User: The target here is an ATP/GTP-binding protein from Actinomycetes, possibly just one domain of it. The binder is a 63-residue minibinder.
Target sequence: MWLPSGPAAPEPVDPEALARQVLSGMNLEPVDIGMAPTPIEQDPDSMGLVGAPNWMWVRDPGPTTWGPLTDTGSEGAVTVTVAAQVDEAVWDMGDGSSVTCTSPGDPYDTAYGVRESPSCGHRYERTSRGQPDQAYAVSATTQWSVEWEASTGATGTLEVDPLTSTVHVRIGERQVIEQ
Starting design: QEIRNKGLKPKSSDDEELLQEIKSWIRRQLKKHGGSMMEALISELAREYYEAEQQGKVLVIRF

Computed backbone of the complex, before any changes:
């Protein structure tokens, strides 16, 4: 009696590799930045002021810009579920400071008047005149948490390169002086 | 570029009408220099202009 040597055993499905395939199809995106005072991309003439509160937020936050987003994939008998969500946005304010916000922020409304953002804000201490094009480059970088779970019981996380959007704001100043 | 509060010759003695006149003047000065500002900041600047005038001081806006 001979025992046939069958083809080499199929490679086991690597659940992390399957999770990376699922993640690649989820199309995570940088945020759409909202600010008050308005960035020059939206109003080229817009000016803010030193000492005035700036509001930062994510416009229309959704599954691909903030999460949560969940998707599944299968290879052979293995199914993987991948869940992605933003933990925080790091705002580089262009003046050497950063602001970490754990929410999409609150959109400004003109009915609020001049006041601090309740969630995600900044005050500039210097004008933007010293900056390229006399504007601060403000960037929002989202930090994604990605977790996966396989039908085999295996679990893990995936690293995602941070996603960044940039706008520009012009900041002037006002001063009361003696004559 | 710079705006000083010495350029306005107000016509109104009523405080509310004066504040509206100051706001309009600030909008015109900003536009002349290729700028605009959200209304809440213009309102704050107009009050600061008014208060500076009361004290014989000058409000200067630089950008």
């Amino acid at each position: 009696m001979w025992l046939p040597s069958g083809p080499a055993a199929p490679e086991p499905v690597d659940p992390e590799a399957l999770a990376r395939q699922v993640l690649s199809g989820m199309n995570l995106e940088p945020v759409d930045i909202g600010m008050a005072p308005t960035p020059i991309e939206q109003d080229p003439d817009s000016m803010g002021l030193v000492g005035a509160p700036n509001w930062m937020w994510v416009r229309d936050p959704g599954p691909t810009t903030w999460g949560p987003l969940t998707d599944t994939g299968s290879e052979g008998a293995v199914t993987v579920t991948v869940a992605a969500q933003v933990d925080e946005a790091v705002w580089d304010m262009g003046d050497g400071s950063s602001v970490t916000c754990t929410s999409p922020g609150d959109p400004y409304d003109t009915a609020y008047g001049v006041r601090e953002s309740p969630s995600c804000g900044h005050r500039y201490e210097r004008t933007s005149r010293g900056q390229p094009d006399q504007a601060y480059a403000v960037s929002a970088t989202t930090q994604w948490s990605v977790e996966w779970e396989a039908s085999t019981g295996a679990t893990g996380t995936l690293e995602v390169d941070p996603l960044t959007s940039t706008v520009h704001v012009r900041i002037g100043e006002r001063q009361v002086i003696e004559q | 570029q710079e705006i000083r509060n010495k350029g306005l010759k107000p016509k109104s003695s009523d405080d509310e009408e004066l504040l509206q006149e100051i706001k309009s003047w600030i909008r015109r000065q900003l536009k002349k220099h290729g700028g605009s500002m959200m209304e809440a900041l213009i309102s704050e600047l107009a009050r600061e202009y008014y208060e500076a005038e009361q004290q014989g001081k000058v409000l200067v806006i630089r950008f």
Where on the target does the binder sit?

Model: It sits on an exposed strand, target residues 170 to 177, and on nearby loops. The binder's own strand, Val58 to Arg62, pairs with the target strand backbone to backbone. Its loop around Ser36 to Met38 meets target loop residues such as Asp43, Asp45, Met47 and Leu49. Between them, helix 2 places Leu45 against target Leu49 and Arg174, while Glu44 and Glu48 form salt bridges with Arg174.

User: How firm is all this, and what is each design compared with?

Model: Structures and gains, losses or ties in binding are all computed estimates, not measurements. Each design is compared with the parent, meaning the best design so far, and a mutation is carried forward only if it is predicted to beat that parent.

User: True or false: the design with glutamine in place of Leu45 binds the target less tightly than the parent does.

Model: True, and by a large predicted margin, so Leu45 stays. In the parent, this helix 2 leucine rests against target Leu49 and the side chain of Arg174. With glutamine, the model no longer places the binder with confidence, so there are no new contacts to read. A likely reason is that a polar side chain is a poor substitute for a greasy one beside Leu49.

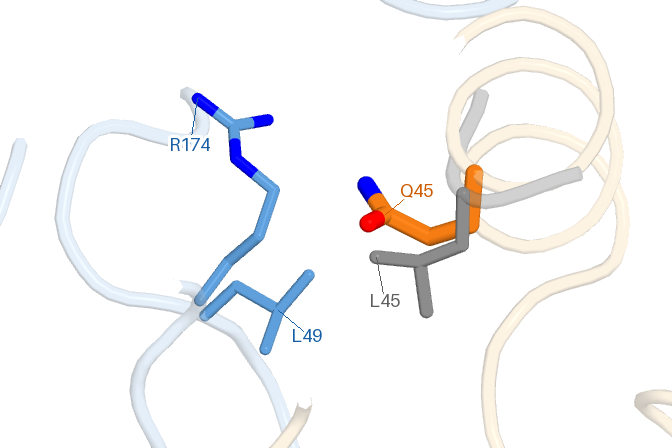
Glutamine in place of binder Leu45, with target Leu49 and Arg174; the old side chain is gray, the new one orange and the target blue. Dashes in these pictures mark polar contacts in a single prediction; the text goes by what most predictions agree on, which may be fewer bonds.

User: Should I prioritize threonine in place of Ser36 when choosing which binders to make?

Model: No, deprioritize it; predicted binding falls, and serine is kept. Ser36 lies in the loop before helix 2, hydrogen-bonding to target Asp43 and pairing through its backbone with Asp45 and Met47. Threonine keeps all of that in the model. The one listed loss is elsewhere, a backbone hydrogen bond from binder Gly56 to target Gln179. Threonine's extra methyl group may fit less well, but the contacts don't settle it.

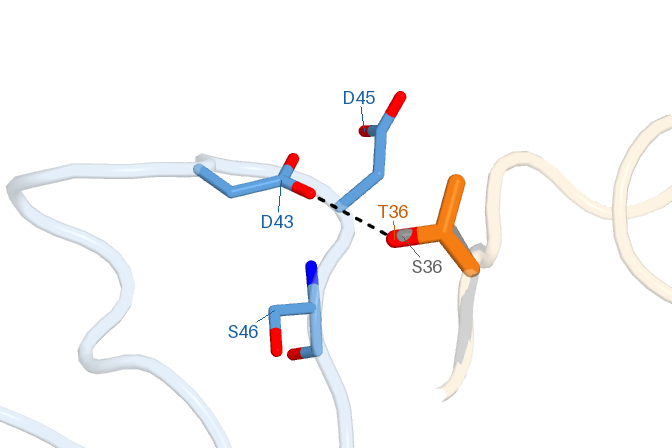
Threonine in place of binder Ser36, with target Asp43, Asp45 and Ser46.

User: After proline replaces Arg62, how well does this binder bind?

Model: Probably far less well than before, so Arg62 stays. It sits on the binder's edge strand, where its backbone pairs with target Glu173 and it also hydrogen-bonds to Gln175. Proline loses both links, keeping only packing against Glu173 and a new backbone hydrogen bond to target Arg129. The likely problem is that proline has no backbone N-H to offer, which suits strand pairing badly.

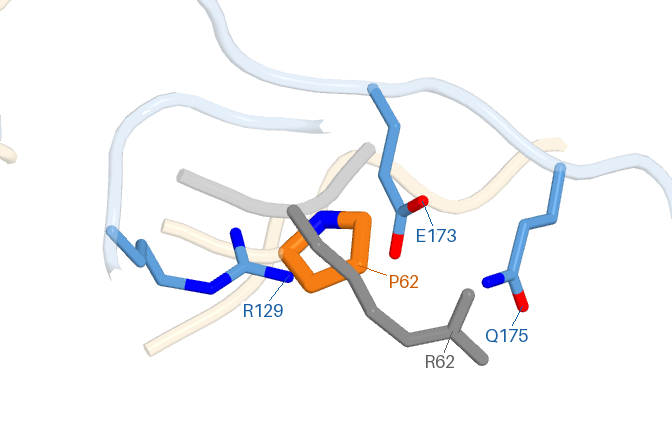
Proline in place of binder Arg62, with target Arg129, Glu173 and Gln175.

User: Predict the outcome of leucine in place of Gly35 on complex formation with the target.

Model: Complex formation is predicted to be favoured, a clear gain, and this design becomes the parent. Gly35, in the loop just before Ser36, has no side chain and only grazes target Asp45 and Met47. Leucine packs against Met47 and Arg170. The gain plausibly comes from greasy surface now covering Met47.

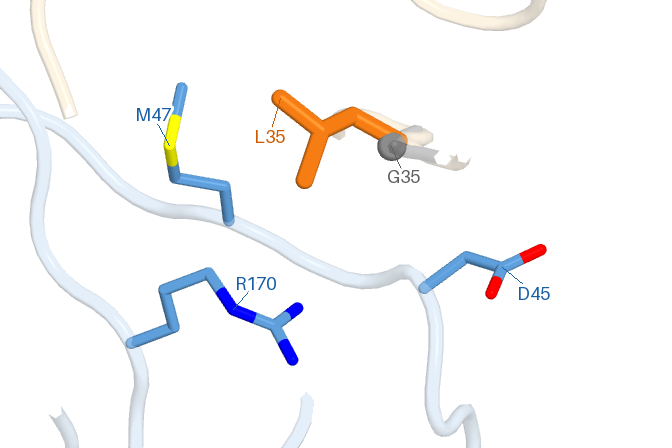
Leucine in place of binder Gly35, with target Asp45, Met47 and Arg170.

User: Does binding survive threonine in place of Val58 intact?

Model: Yes, it is predicted to be about equal, so the parent keeps valine. Val58 is on the pairing strand, bonded through its backbone to target Ile177 and packed on Gln179. Threonine keeps both contacts and also touches Ile177 with its side chain. The two residues are similar in size, which probably explains the tie.

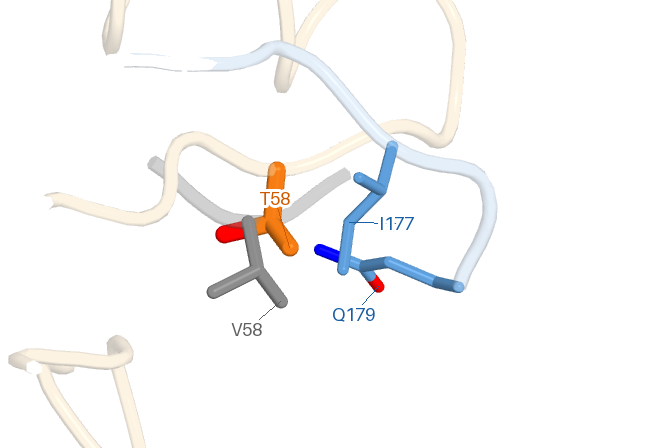
Threonine in place of binder Val58, with target Ile177 and Gln179.

User: Next is a triple mutation: phenylalanine in place of Leu19, lysine in place of Arg27 and leucine in place of Met37. Is it something I'd regret ordering, binding-wise?

Model: Not really; predicted binding is about unchanged, and the parent stands. Positions 19 and 27 are on helix 1, with no steady contact to the target before or after. Met37, in the loop, packs on target Met47 and Leu49, and leucine does the same. One greasy side chain seems able to stand in for another there.

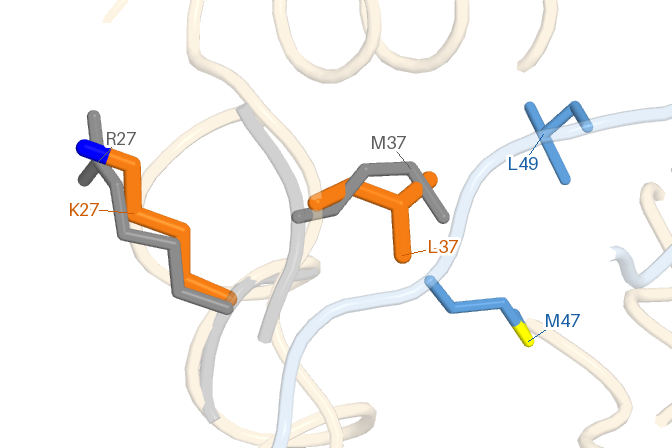
Leucine in place of binder Met37 and lysine in place of Arg27, with target Met47 and Leu49.

User: True or false: the design with glutamine in place of Lys6, glutamate in place of Ser36 and phenylalanine in place of Ala40 binds less tightly than the parent.

Model: True, much less tightly by prediction, and none of the three is kept. Lys6 has no steady contact in this parent, nor does glutamine. Phe40 actually gains contacts, reaching target Tyr108 and Val114 as well as Ala40's old neighbour, Gly113. Glu36 keeps the backbone pairing but loses serine's hydrogen bond to Asp43 and puts a negative charge near Asp43 and Asp45. That repulsion is a plausible cause, though the three mutations aren't separated.

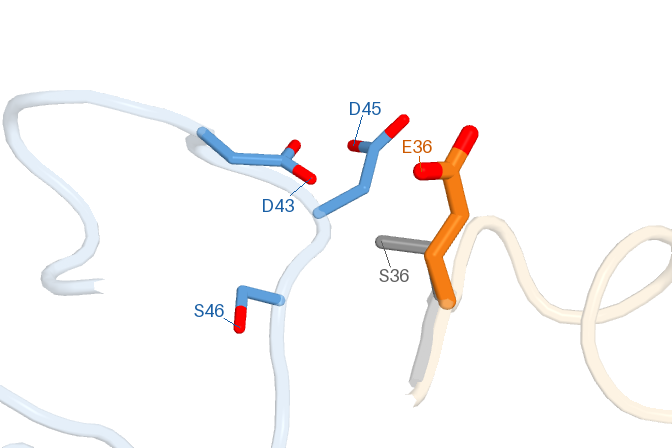
Glutamate in place of binder Ser36, with target Asp43, Asp45 and Ser46.

User: Should I prioritize aspartate in place of Leu35?

Model: No, deprioritize it; predicted binding falls steeply, and leucine stays. Leu35's packing on target Met47 and Arg170 disappears, and Asp35 merely grazes Thr38. The neighbouring Ser36 loses its hydrogen bond to Asp43 and its backbone pairing with Asp45 and Met47, while Met37 and Met38 shift to new neighbours. A charged side chain probably can't replace leucine's greasy contact with Met47.

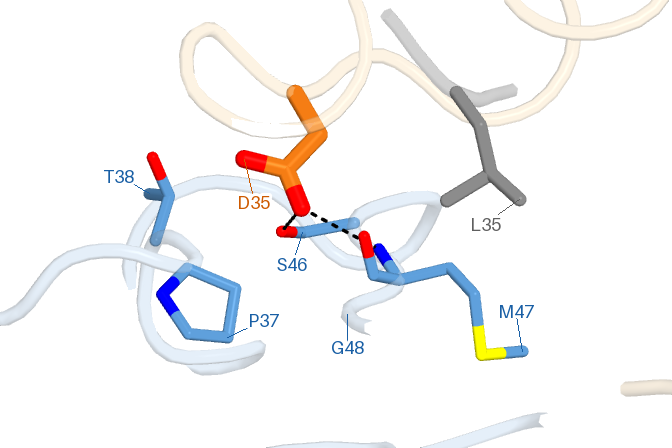
Aspartate in place of binder Leu35, with the old binder laid onto the new pose and target Pro37, Thr38, Ser46, Met47 and Gly48.

User: After aspartate replaces Glu48, how well does this binder bind?

Model: Probably about as well as before, so the mutation isn't carried forward. Glu48, on helix 2, forms a salt bridge with target Arg174 and packs against it. Aspartate is one carbon shorter and loses the packing, but keeps the salt bridge. Retaining the negative charge opposite arginine is probably what matters.

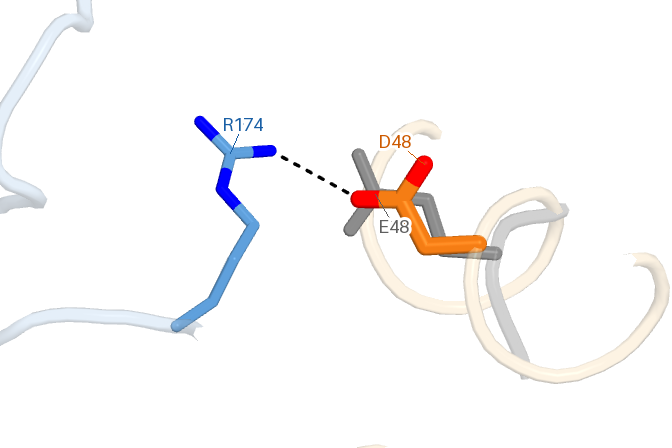
Aspartate in place of binder Glu48, with target Arg174.

User: Predict the outcome of this trio on complex formation: asparagine in place of Glu39, phenylalanine in place of Lys57 and valine in place of Phe63.

Model: Complex formation is predicted to be strongly disfavoured, and the parent stays. Glu39 only grazes target Thr110, and asparagine has no steady contact. Phe57 touches the same residues as Lys57: Val176, Ile177 and Glu178. Val63 still packs on Met47, as Phe63 does, but binder Met37 loses its own contact with Met47. Phe57 also gives up a positive charge beside Glu178, a possible cost, yet the trio can't be untangled.

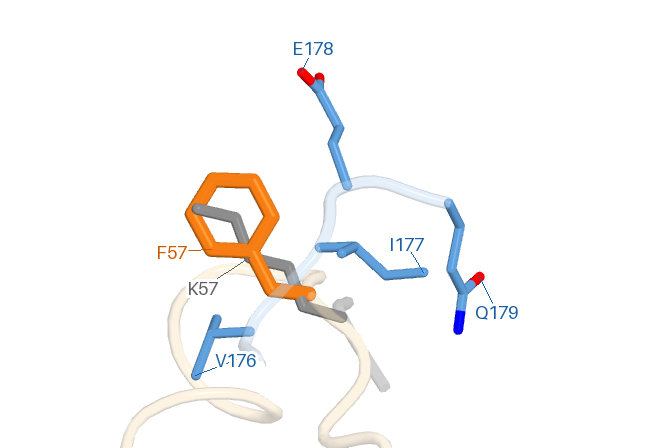
Phenylalanine in place of binder Lys57, with target Val176, Ile177, Glu178 and Gln179.

User: Does binding survive histidine in place of Leu35, leucine in place of Glu44 and tyrosine in place of Ala52?

Model: No, it is predicted to weaken, and all three are dropped. His35 still touches target Met47 but no longer Arg170. Leu44 loses Glu44's salt bridge with Arg174 and only brushes Arg174 and Val114. Tyr52 packs on Val176, just as Ala52 does. Losing a negative charge opposite Arg174 is a reasonable suspect, but His35 could be to blame too.

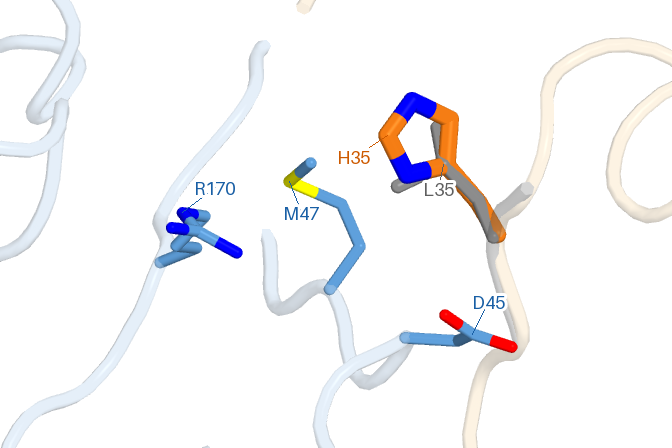
Histidine in place of binder Leu35, with target Asp45, Met47 and Arg170.

User: Is tryptophan in place of Met38, leucine in place of Val60 and serine in place of Arg62 something I'd regret ordering, binding-wise?

Model: Probably; predicted binding gets worse, and the parent is unchanged. Trp38 and Leu60 keep their predecessors' contacts, with target Pro37 and Tyr108 for the first and Gln175 and Ile177 for the second. Ser62 keeps the backbone pairing with Glu173 but loses arginine's packing there and its hydrogen bond to Gln175. Serine's shorter side chain may explain part of the drop, though nothing isolates it.

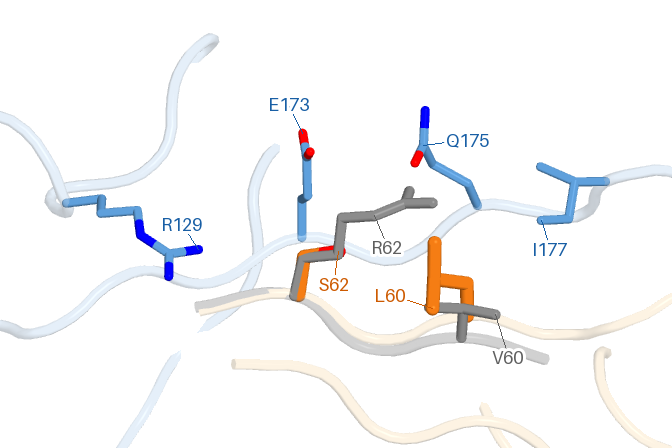
Leucine in place of binder Val60 and serine in place of Arg62, with target Arg129, Glu173, Gln175 and Ile177.

User: True or false: the design with alanine in place of Ser24, tyrosine in place of Trp25 and aspartate in place of Glu39 binds less tightly than the parent.

Model: False; it is predicted to bind more tightly, a clear gain, and all three mutations enter the new parent. The contacts don't show why. Positions 24 and 25 are on helix 1, without steady target contact before or after. Glu39, at the start of helix 2, only grazes target Thr110, and Asp39 doesn't hold even that. The credit belongs to the trio as a whole.

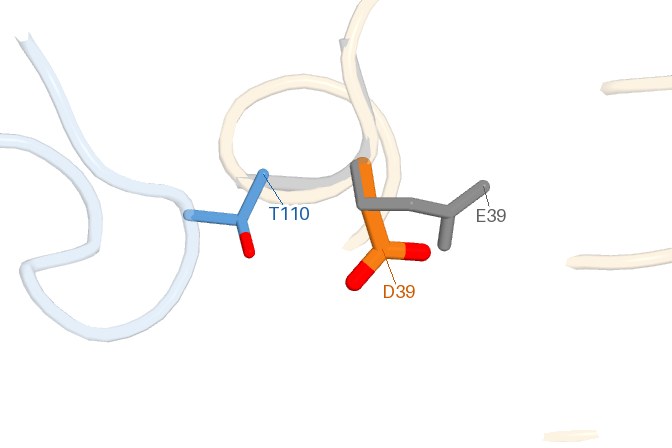
Aspartate in place of binder Glu39, with target Thr110.

User: Should I prioritize aspartate in place of Glu48 in this new parent?

Model: No particular reason to; predicted binding is about the same, so glutamate stays. As in the earlier parent, either acid forms the salt bridge with target Arg174. The tie fits the idea that charge counts more than length here.

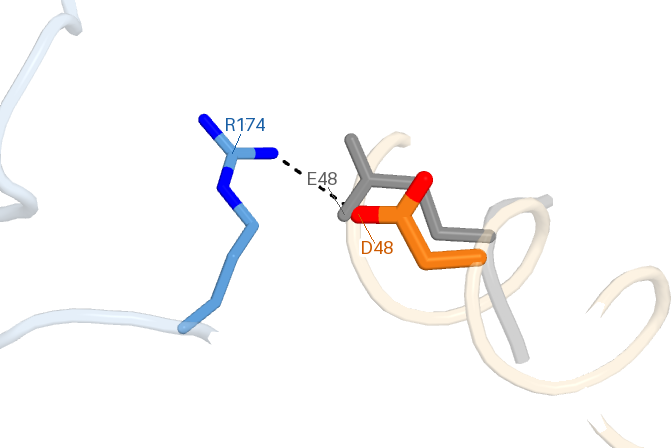
Aspartate in place of binder Glu48 in the new parent, with target Arg174.

User: After asparagine replaces Met38, how well does this binder bind?

Model: Probably about as well as before, and methionine is retained. Met38 packs on target Pro37 and Tyr108. Asn38 leaves both and rests on Thr110 instead, while binder Leu41 loses its contact with target Leu49. Despite those changes the prediction barely moves, so Met38's greasy contacts seem to contribute little.

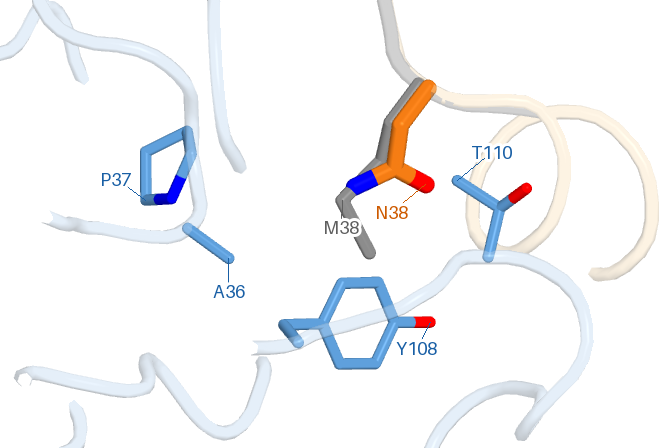
Asparagine in place of binder Met38, with target Ala36, Pro37, Tyr108 and Thr110.

User: Predict the outcome of valine in place of Met37 on complex formation.

Model: It is predicted to leave complex formation about unaffected, so the parent keeps methionine. The smaller valine still packs on target Met47 but no longer reaches Leu49. Nearby, Ser36 loses its hydrogen bond to Asp43 and Met38 its contact with Pro37, while Leu41 gains Val114. Keeping a greasy contact with Met47 may be enough.

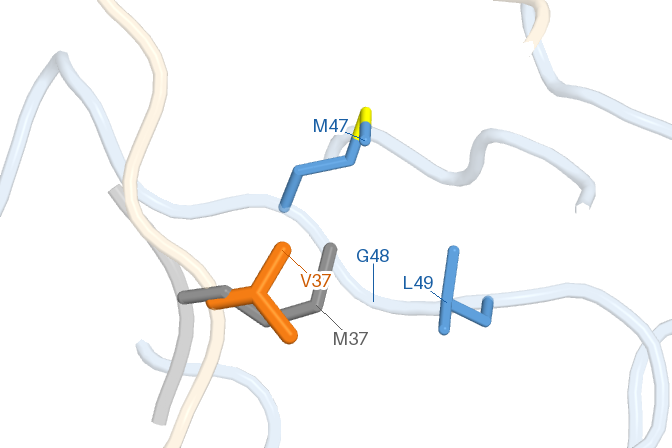
Valine in place of binder Met37, with target Met47, Gly48 and Leu49.

User: Does binding survive lysine in place of Gln54 intact?

Model: Yes, about intact by prediction, and the parent remains as it is. Residue 54, near the end of helix 2, has no steady target contact as either glutamine or lysine. The backbone hydrogen bond from Gly56 to target Gln179 drops out of the model, apparently at little cost.

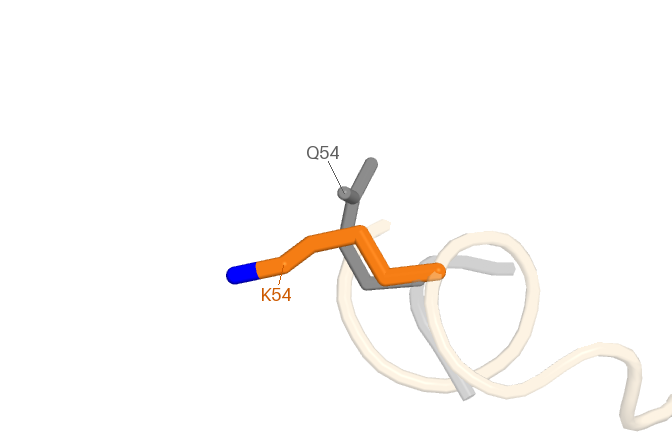
Lysine in place of binder Gln54, with no target residue close enough to be drawn.

User: That is the last mutation. Which design comes out best?

Model: The parent carrying leucine at 35, alanine at 24, tyrosine at 25 and aspartate at 39. It is predicted to bind far better than the starting design.
Final design: QEIRNKGLKPKSSDDEELLQEIKAYIRRQLKKHGLSMMDALISELAREYYEAEQQGKVLVIRF

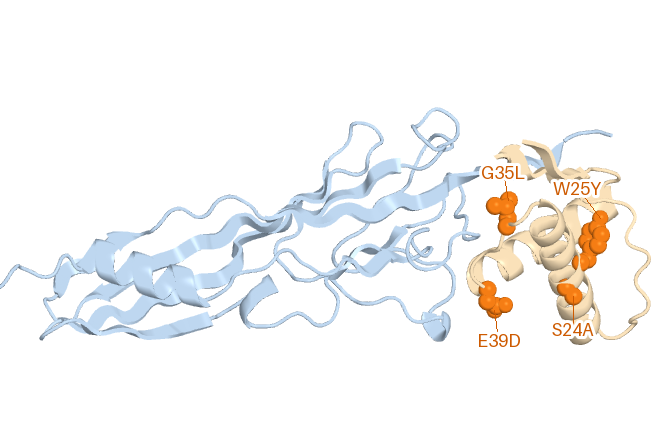
The whole final complex, with the target pale blue, the binder pale orange and the side chains that differ from the start as orange spheres.

User: So what does this target want from a binder?

Model: The predictions favor a greasy patch, a matched charge and an intact edge strand. For the patch, keep leucine at 45, against target Leu49 and Arg174, and at 35, against Met47 and Arg170. At 35, glycine is predicted to be weaker and aspartate much weaker; histidine appears only in a losing trio. Position 37 is more forgiving: methionine and valine score alike, as does leucine within a neutral trio.

For charge, put an acid at 48 to face Arg174; glutamate and aspartate serve equally. Glutamate at 44 faces the same arginine and is worth keeping, though its loss was only tested alongside other mutations. Keep serine at 36. Threonine is predicted to be worse there, and glutamate, tested only in a group, brings a negative charge towards Asp43 and Asp45.

On the strand, residues 58, 60 and 62 pair with the target's backbone. Valine or threonine suits 58. Arginine suits 62, where proline is strongly disfavoured and serine is doubtful, having been tested only in a group. Lys57 and Phe63 are sensible to keep, with the same doubt.

Avoid, then, polar or charged side chains against Leu49 and Met47, extra negative charge near Asp43 and Asp45, and proline in the pairing strand. Finally, the helix 1 changes came with a predicted gain that the contacts can't explain, so treat them as a useful package and not as a rule.